# Antibody mutations at a loop-rich surface of a Streptomyces CPCC domain protein

The surface covered by this antibody Fv lay on a cysteine-rich CPCC domain-containing protein from Streptomyces. It consisted mostly of loops bordered by short helical stretches, and took in a highly charged segment near the N-terminus, a central loop bearing a tryptophan, and a glutamine- and proline-containing loop leading into a helix.

Target sequence: MGSMEEIDPLKNPNRSNDDEELCRVCGYAAGPFFEGTWPSSAICSCCGWDPQTQPAGLDATRELRGYWIGHGAQWHSPKEQPGNWDLYAQIQDIPELWR

Starting Fv: VH: QITLKESGPTLVKPTQTLTLTCTFSGFPPSDGLKDASWIRQPPGKALEWLASITQKDRKFYNPSLKSRLTVTKDTSKNQVVLTMTNMDPVDTATYYCARHYDQSLGYWGQGTLVTVSS VL: DIQMTQSPSSLSTSVGDRVTITCRASQDTFFEVAWYQQKPGKAPKLLIYDNYRLLLGVASRFSGSGSGTDFTFTISSLQPEDVATYFCQQYYVNSITFGQGTKLEIK

All structures and binding effects described here were predicted by computation, and none was measured experimentally. Antibody residues carry H: or L: for the heavy or light chain, and target residues have no prefix. Numbering runs sequentially along each chain and follows no antibody convention. Each design was made from, and compared with, the baseline, meaning the best sequence up to that point.

## CDR-L2 and CDR-H1

Design 1 introduced L:Asp50→Tyr in CDR-L2. The starting Fv could not be placed reliably on the target, so its residues, including this aspartate, had no assignable contacts. The mutation was predicted to leave the stability of the complex about unchanged and was not kept. The tyrosine lay against Arg15 and hydrogen-bonded to it, a contact that may only have offset the loss of the carboxylate.

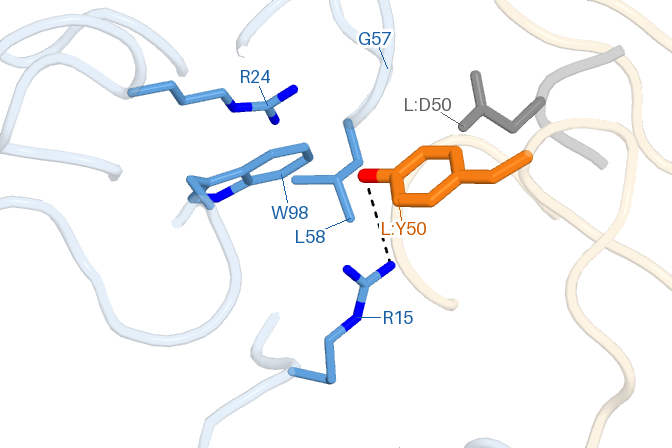
L:Asp50→Tyr is shown with the old side chain in gray, the new one in orange, and target residues Arg15, Arg24, Gly57, Leu58 and Trp98 in blue. Dashes in these pictures mark polar contacts in a single prediction; the text counts only contacts that most of the models share.

Design 2 reversed a charge in CDR-H1 with H:Asp35→Arg. This was expected to hurt binding. The position of the Fv remained uncertain, so the effect could not be traced to either the charge or the length of arginine.

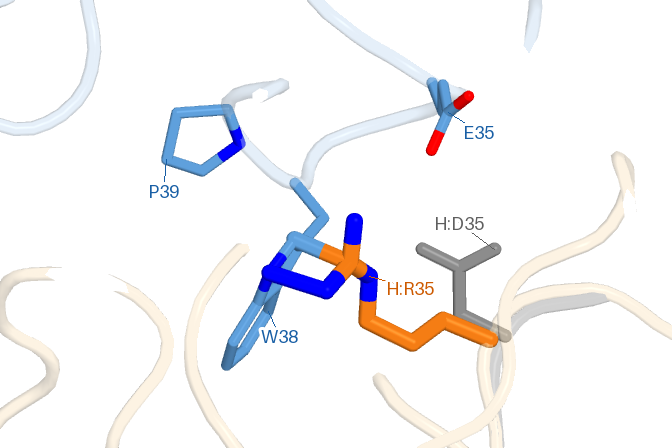
H:Asp35→Arg appears near Glu35, Trp38 and Pro39, with the baseline superimposed on the new pose.

## The CDR3 loops and CDR-H2

Design 3 combined H:Gln103→Ser + L:Asn94→Leu, shortening a polar side chain in CDR-H3 and making one in CDR-L3 hydrophobic. The pair was predicted to destabilize the complex. Both mutations removed an amide capable of hydrogen bonding, but no dependable structure showed whether that mattered.

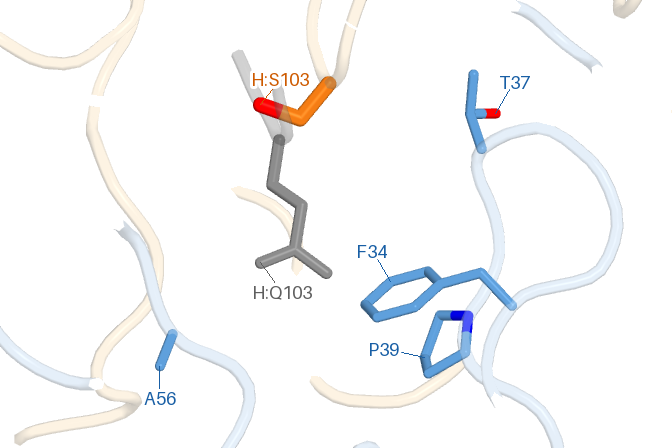
H:Gln103→Ser is shown with Phe34, Thr37, Pro39 and Ala56.

In design 4, H:Arg58→Pro + H:Phe60→Leu replaced a basic and an aromatic residue of CDR-H2. A less stable complex was predicted, and its geometry was unresolved. Proline restricts the backbone and might have distorted the loop, although the loss of the charge or the ring could equally have been responsible.

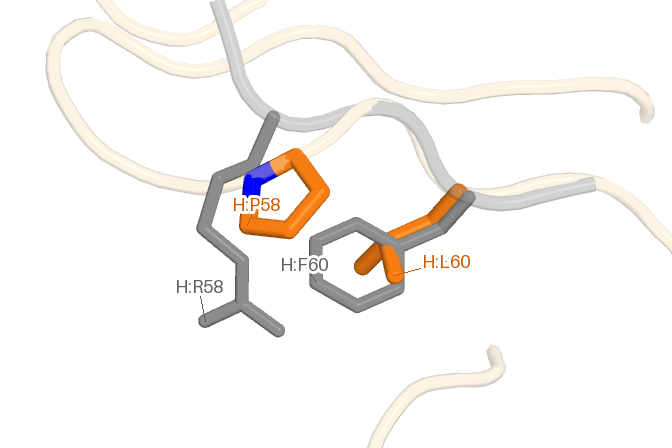
H:Arg58→Pro + H:Phe60→Leu is shown with the baseline overlaid on the new pose and no target residue near enough to draw.

Design 5 placed leucines in CDR-H2 and CDR-L3 through H:Thr54→Leu + L:Ile96→Leu. Together they were expected to hurt. Each replaced a side chain that branches next to the backbone, which can alter local packing, but there were no trustworthy contacts against which to check this idea.

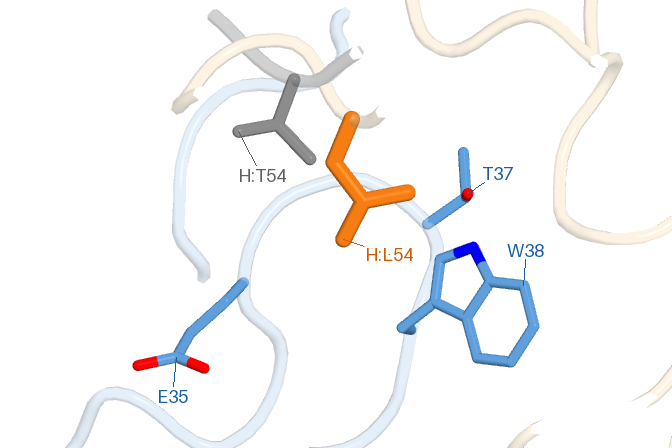
H:Thr54→Leu is drawn beside Glu35, Thr37 and Trp38.

## The CDR1 loops and CDR-L3

Design 6 carried H:Asp35→His, exchanging the CDR-H1 carboxylate for a larger, mostly neutral ring. Histidine was predicted to destabilize the complex. It can both donate and accept hydrogen bonds, but the model was too uncertain to identify a partner for it.

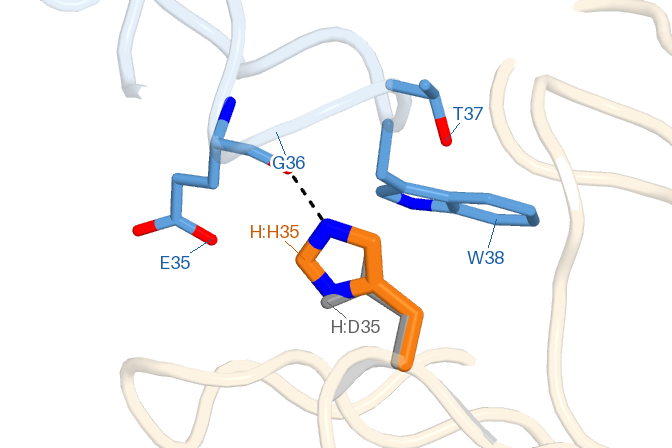
H:Asp35→His is shown with Glu35, Gly36, Thr37 and Trp38, the baseline being overlaid on the new pose.

In design 7, L:Asn94→Val put a compact hydrophobic residue into CDR-L3. The mutation was expected to hurt, and no clear binding mode emerged. Together with design 3, this was compatible with a preference for a polar residue here, although only valine was tested alone.

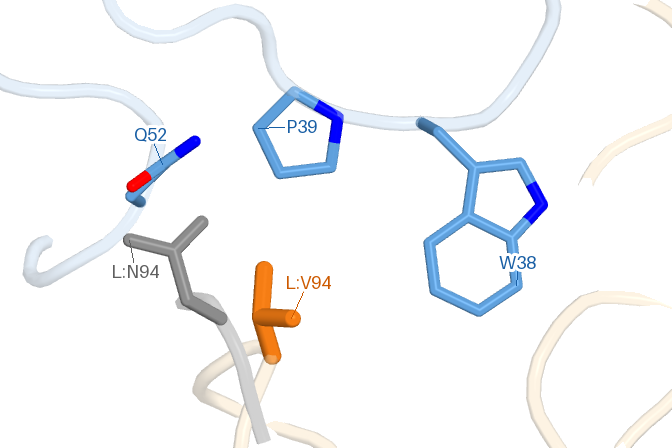
L:Asn94→Val appears with Trp38, Pro39 and Gln52 after superposition of the baseline on the new pose.

Design 8 substituted a small, neutral hydroxyl group for the CDR-H1 acid with H:Asp35→Ser. It was predicted to destabilize the complex, whose arrangement stayed ambiguous. Because serine is smaller than aspartate, bulk alone seemed unlikely to explain the results at this position.

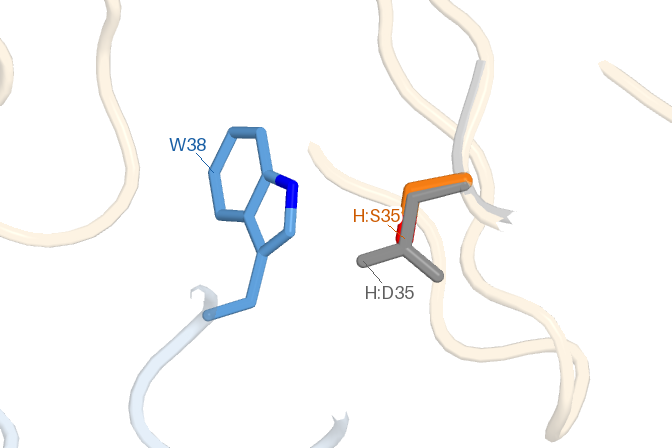
H:Asp35→Ser is drawn near Trp38, with the baseline superimposed on the new pose.

Design 9 exchanged an aromatic ring in CDR-L1 for a flexible amide through L:Phe31→Gln. The exchange was expected to hurt binding. Loss of hydrophobic surface was a possible cause, though no reliable contacts were available to support it.

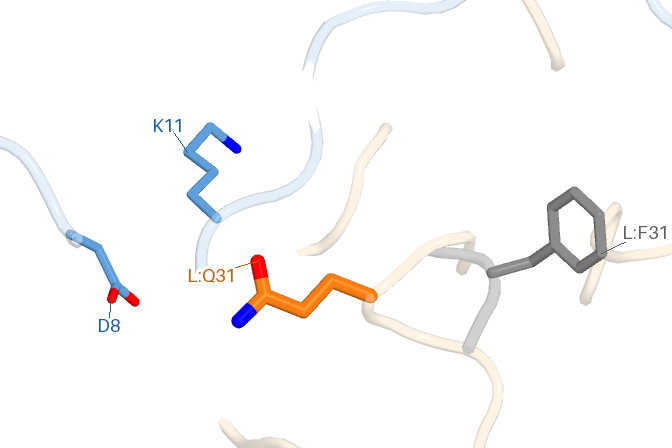
L:Phe31→Gln appears with Asp8 and Lys11, the baseline being overlaid on the new pose.

## CDR-H2

Design 10 made the nearly shape-preserving mutation H:Thr54→Val, which replaced a hydroxyl with a methyl group. The complex was predicted to be destabilized, and the Fv had no well-defined placement. As the design containing leucine here had also fared worse, the threonine hydroxyl may have been useful, perhaps within the antibody itself.

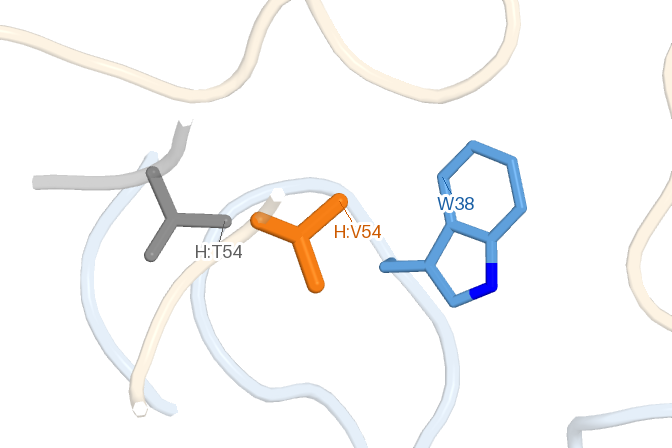
H:Thr54→Val is shown beside Trp38.

Design 11 rearranged the charges of the same loop with H:Thr54→Lys + H:Arg58→Glu. This combination was expected to hurt. It removed both the threonine hydroxyl and the arginine, and the uncertain structure gave no means of dividing the effect between them.

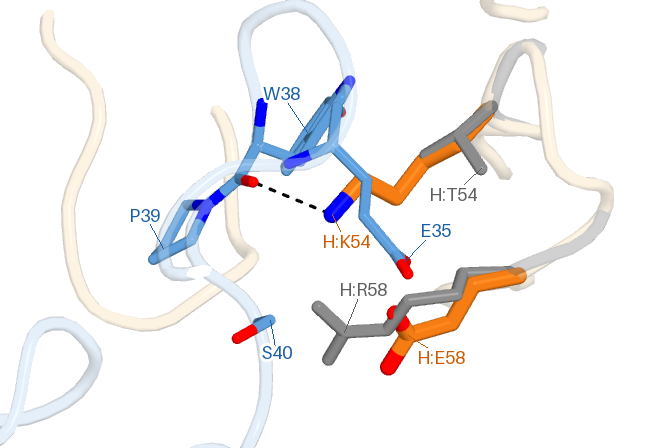
H:Thr54→Lys + H:Arg58→Glu is shown with Glu35, Trp38, Pro39 and Ser40 after superposition of the baseline on the new pose.

## The base of CDR-H3 and neighboring CDR-H1

Design 12 introduced H:Tyr107→Trp at the end of CDR-H3, where the tyrosine's contacts were unknown. The mutation was predicted to stabilize the complex, and this design became the baseline. The Fv could now be placed on the target, yet the tryptophan made no consistent contact with it. Direct contacts therefore did not explain the gain. The larger ring may have supported CDR-H3 or the packing between the variable domains.

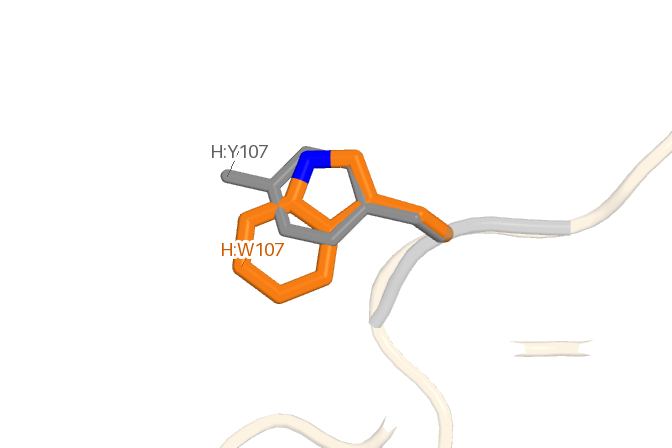
H:Tyr107→Trp is shown with the preceding baseline overlaid on the new pose and no target residue within drawing distance.

Design 13 applied H:Asp35→Arg to the new baseline. Here the aspartate rested against Gly36 and Thr37 and hydrogen-bonded to both the backbone and the side chain of Thr37. Arginine was predicted to destabilize the complex severely, and the Fv lost its defined placement. A short carboxylate appeared well suited to accepting hydrogen bonds from this loop, which would also fit the poorer results for arginine, histidine and serine in the starting Fv.

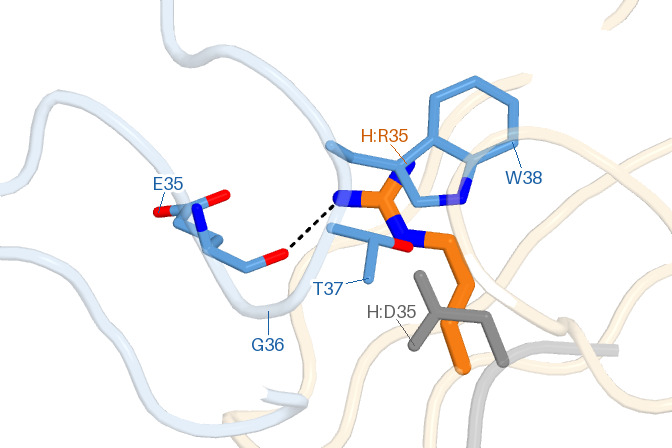
H:Asp35→Arg is drawn with Glu35, Gly36, Thr37 and Trp38.

## The light chain along Gln52 to Asp59

Design 14 combined L:Phe30→Ile + L:Tyr92→Gly. The CDR-L1 phenylalanine had lain along Thr53, Gln54 and Pro55, whereas the CDR-L3 tyrosine had only grazed Trp38. The pair was expected to help, and both mutations were carried forward.

The Fv shifted on the target. L:Ile30 contacted Gln52 and Thr53 and formed a backbone-to-backbone hydrogen bond with Ala56, while L:Gly92 lightly brushed Trp38 and Pro39. Nearby, L:Phe31 gained packing against Phe34 and Ala56, and L:Tyr91 hydrogen-bonded to the Thr37 backbone. Removing aromatic bulk may have let the loops settle more favorably, but neither mutation could be credited alone.

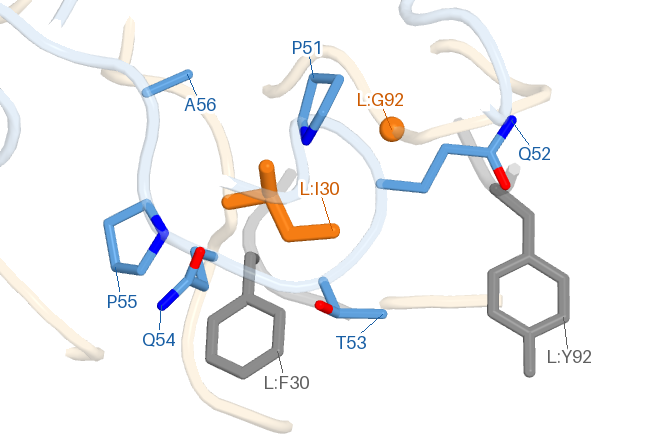
L:Phe30→Ile + L:Tyr92→Gly is shown against the target stretch from Pro51 to Ala56.

In design 15, L:Tyr52→Ser shortened a CDR-L2 residue that had hydrogen-bonded to Asp59 in the target helix. A more stable complex was predicted, and the serine joined the baseline. It made only marginal contact with Asp59, but the Fv moved again, and L:Glu32 gained a hydrogen bond to the Ala56 backbone. L:Ile30 picked up Pro55 while giving up Gln52 and its own bond to Ala56, and L:Phe31 moved from Phe34 to Gln52. The smaller residue probably allowed an overall fit worth more than the tyrosine's hydrogen bond.

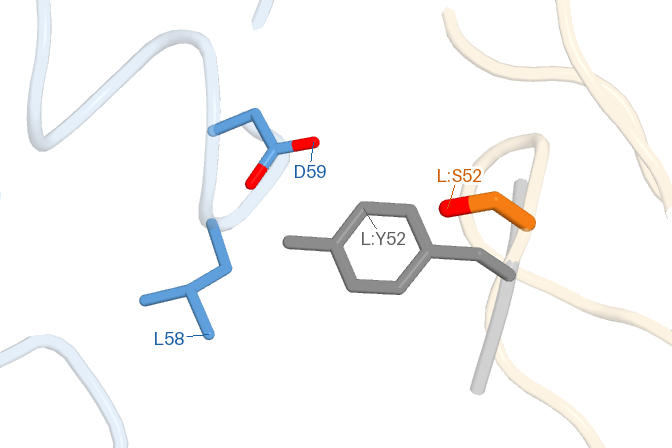
L:Tyr52→Ser appears next to Leu58 and Asp59.

## The N-terminal segment of the target

Design 16 carried L:Leu55→Gln in CDR-L2, where the leucine had nestled against Ile7 and Asn12. Glutamine was expected to hurt and was not retained. It found no lasting partner on the target, and the Fv changed position. L:Phe31 traded Gln52 for Phe34, Pro39 and Ala56, L:Ile30 left Pro55, and L:Glu32 lost its bond to the Ala56 backbone. Hydrophobic contact between the leucine and Ile7 had plausibly anchored this edge of the interface in a way that a polar amide could not.

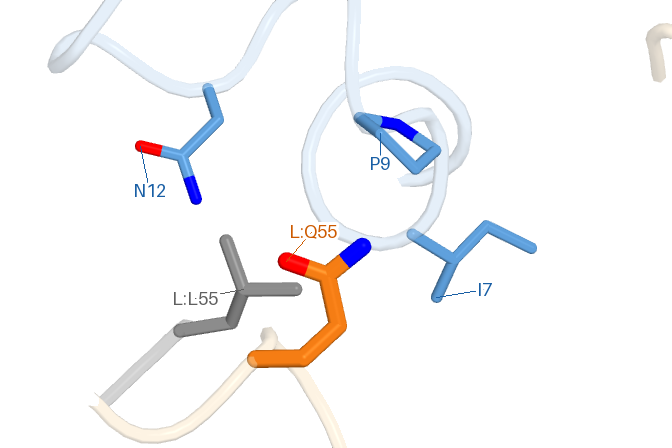
L:Leu55→Gln is shown with Ile7, Pro9 and Asn12.

Design 17 introduced H:Tyr101→Asn in CDR-H3. The tyrosine had packed against Asn12 and Arg15 and hydrogen-bonded to the backbone of Pro13. Its replacement was predicted to destabilize the complex, so the baseline stood.

Asparagine touched only Pro9. The framework residue L:Tyr49 lost its hydrogen bond to Arg15, and H:Asp102 came close to the similarly charged Glu20. Elsewhere, H:Asp35 gained contact with Gly36, L:Ile30 exchanged Pro55 for Gln52, and L:Phe31 left Gln52. The short amide apparently lacked both the broad face and the reach of tyrosine.

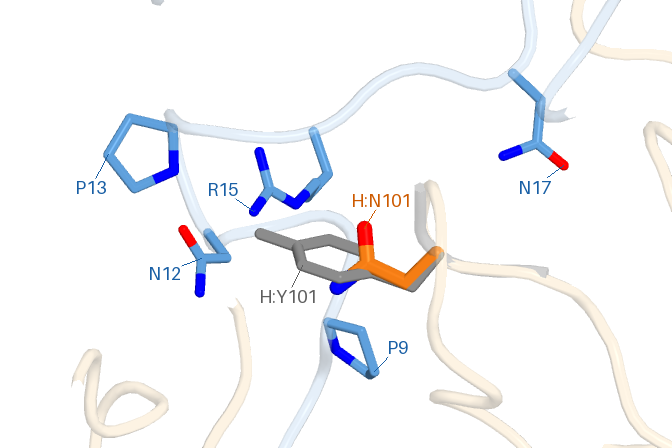
H:Tyr101→Asn is drawn among Pro9, Asn12, Pro13, Arg15 and Asn17.

## The target loop from Gln52 to Gly57

Design 18 paired L:Glu32→Asp + L:Val93→Tyr. The CDR-L1 glutamate had lain across Pro55, Ala56 and Gly57, hydrogen-bonding to the backbone at Ala56 and Gly57, and the CDR-L3 valine had contacted Gln52. The pair was expected to hurt greatly and was not kept.

Aspartate scarcely reached Gly57 and made none of the glutamate's hydrogen bonds, whereas tyrosine preserved the Gln52 contact. L:Tyr49 also lost its bond to Arg15, while H:Asp35 gained packing against Gly36. The contacts suggested that shortening the acid by a methylene group had withdrawn it from the target backbone, although a penalty from the bulky tyrosine could not be excluded.

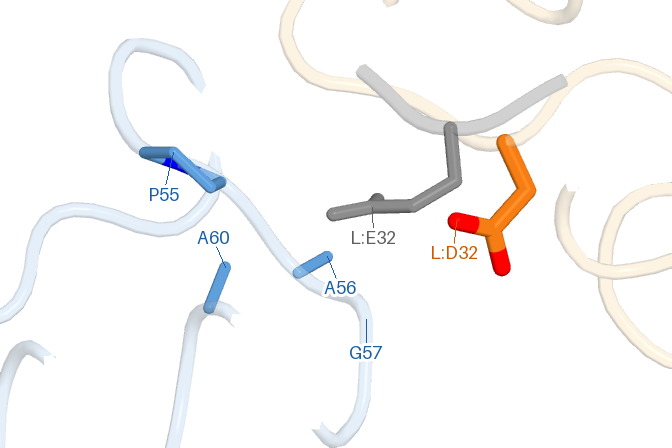
L:Glu32→Asp is shown with Pro55, Ala56, Gly57 and Ala60.

## The whole interface

The best of the series was design 15, which carried H:Tyr107→Trp + L:Phe30→Ile + L:Tyr52→Ser + L:Tyr92→Gly. It was predicted to form a far more stable complex than the starting Fv, and its interface was modelled with moderate confidence.

Final Fv: VH: QITLKESGPTLVKPTQTLTLTCTFSGFPPSDGLKDASWIRQPPGKALEWLASITQKDRKFYNPSLKSRLTVTKDTSKNQVVLTMTNMDPVDTATYYCARHYDQSLGWWGQGTLVTVSS VL: DIQMTQSPSSLSTSVGDRVTITCRASQDTIFEVAWYQQKPGKAPKLLIYDNSRLLLGVASRFSGSGSGTDFTFTISSLQPEDVATYFCQQYGVNSITFGQGTKLEIK

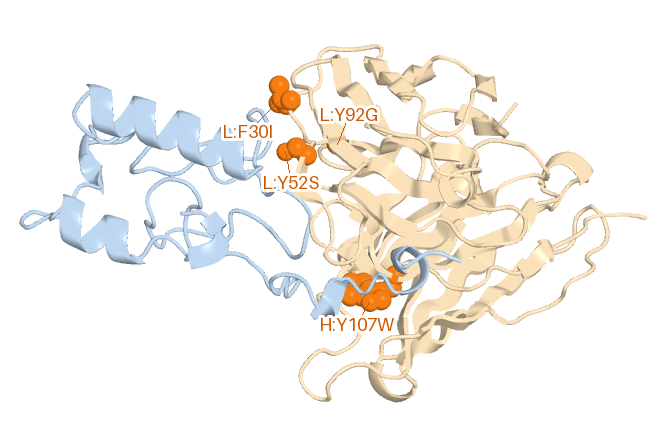
The whole final complex is shown with the target in pale blue, the Fv in pale orange, and side chains that differ from the start as orange spheres.

The predictions favored acidic side chains of suitable length against the target's loop backbone: aspartate at H:35 for Thr37, and probably glutamate at L:32 for Ala56 and Gly57. Along the N-terminal segment, they favored a long, hydrogen-bonding aromatic at H:101, a hydrophobic residue at L:55, and tryptophan at H:107, which lay against Pro9 in the final model.

Target Trp38 was surrounded by H:Ser52, H:Phe60, H:His100 and L:Ile96. Salt bridges joined H:Lys34 to Asp18, H:Lys56 to Asp19, H:Arg58 to Glu35, H:Asp102 to Arg15, and L:Arg53 to Asp59, although L:Arg53 also lay near the positive Arg62. These contacts suggested a preference for packing around the tryptophan and basic residues opposite the target's acids, but none was tested in isolation.

On the light chain, the predictions preferred less bulk at selected sites, with serine at L:52 and the combination of isoleucine at L:30 and glycine at L:92. They argued against replacing H:Asp35, putting polar amides at L:31, L:55 or H:101, placing aliphatic residues at H:54 or L:94, and shortening L:Glu32 while enlarging L:Val93.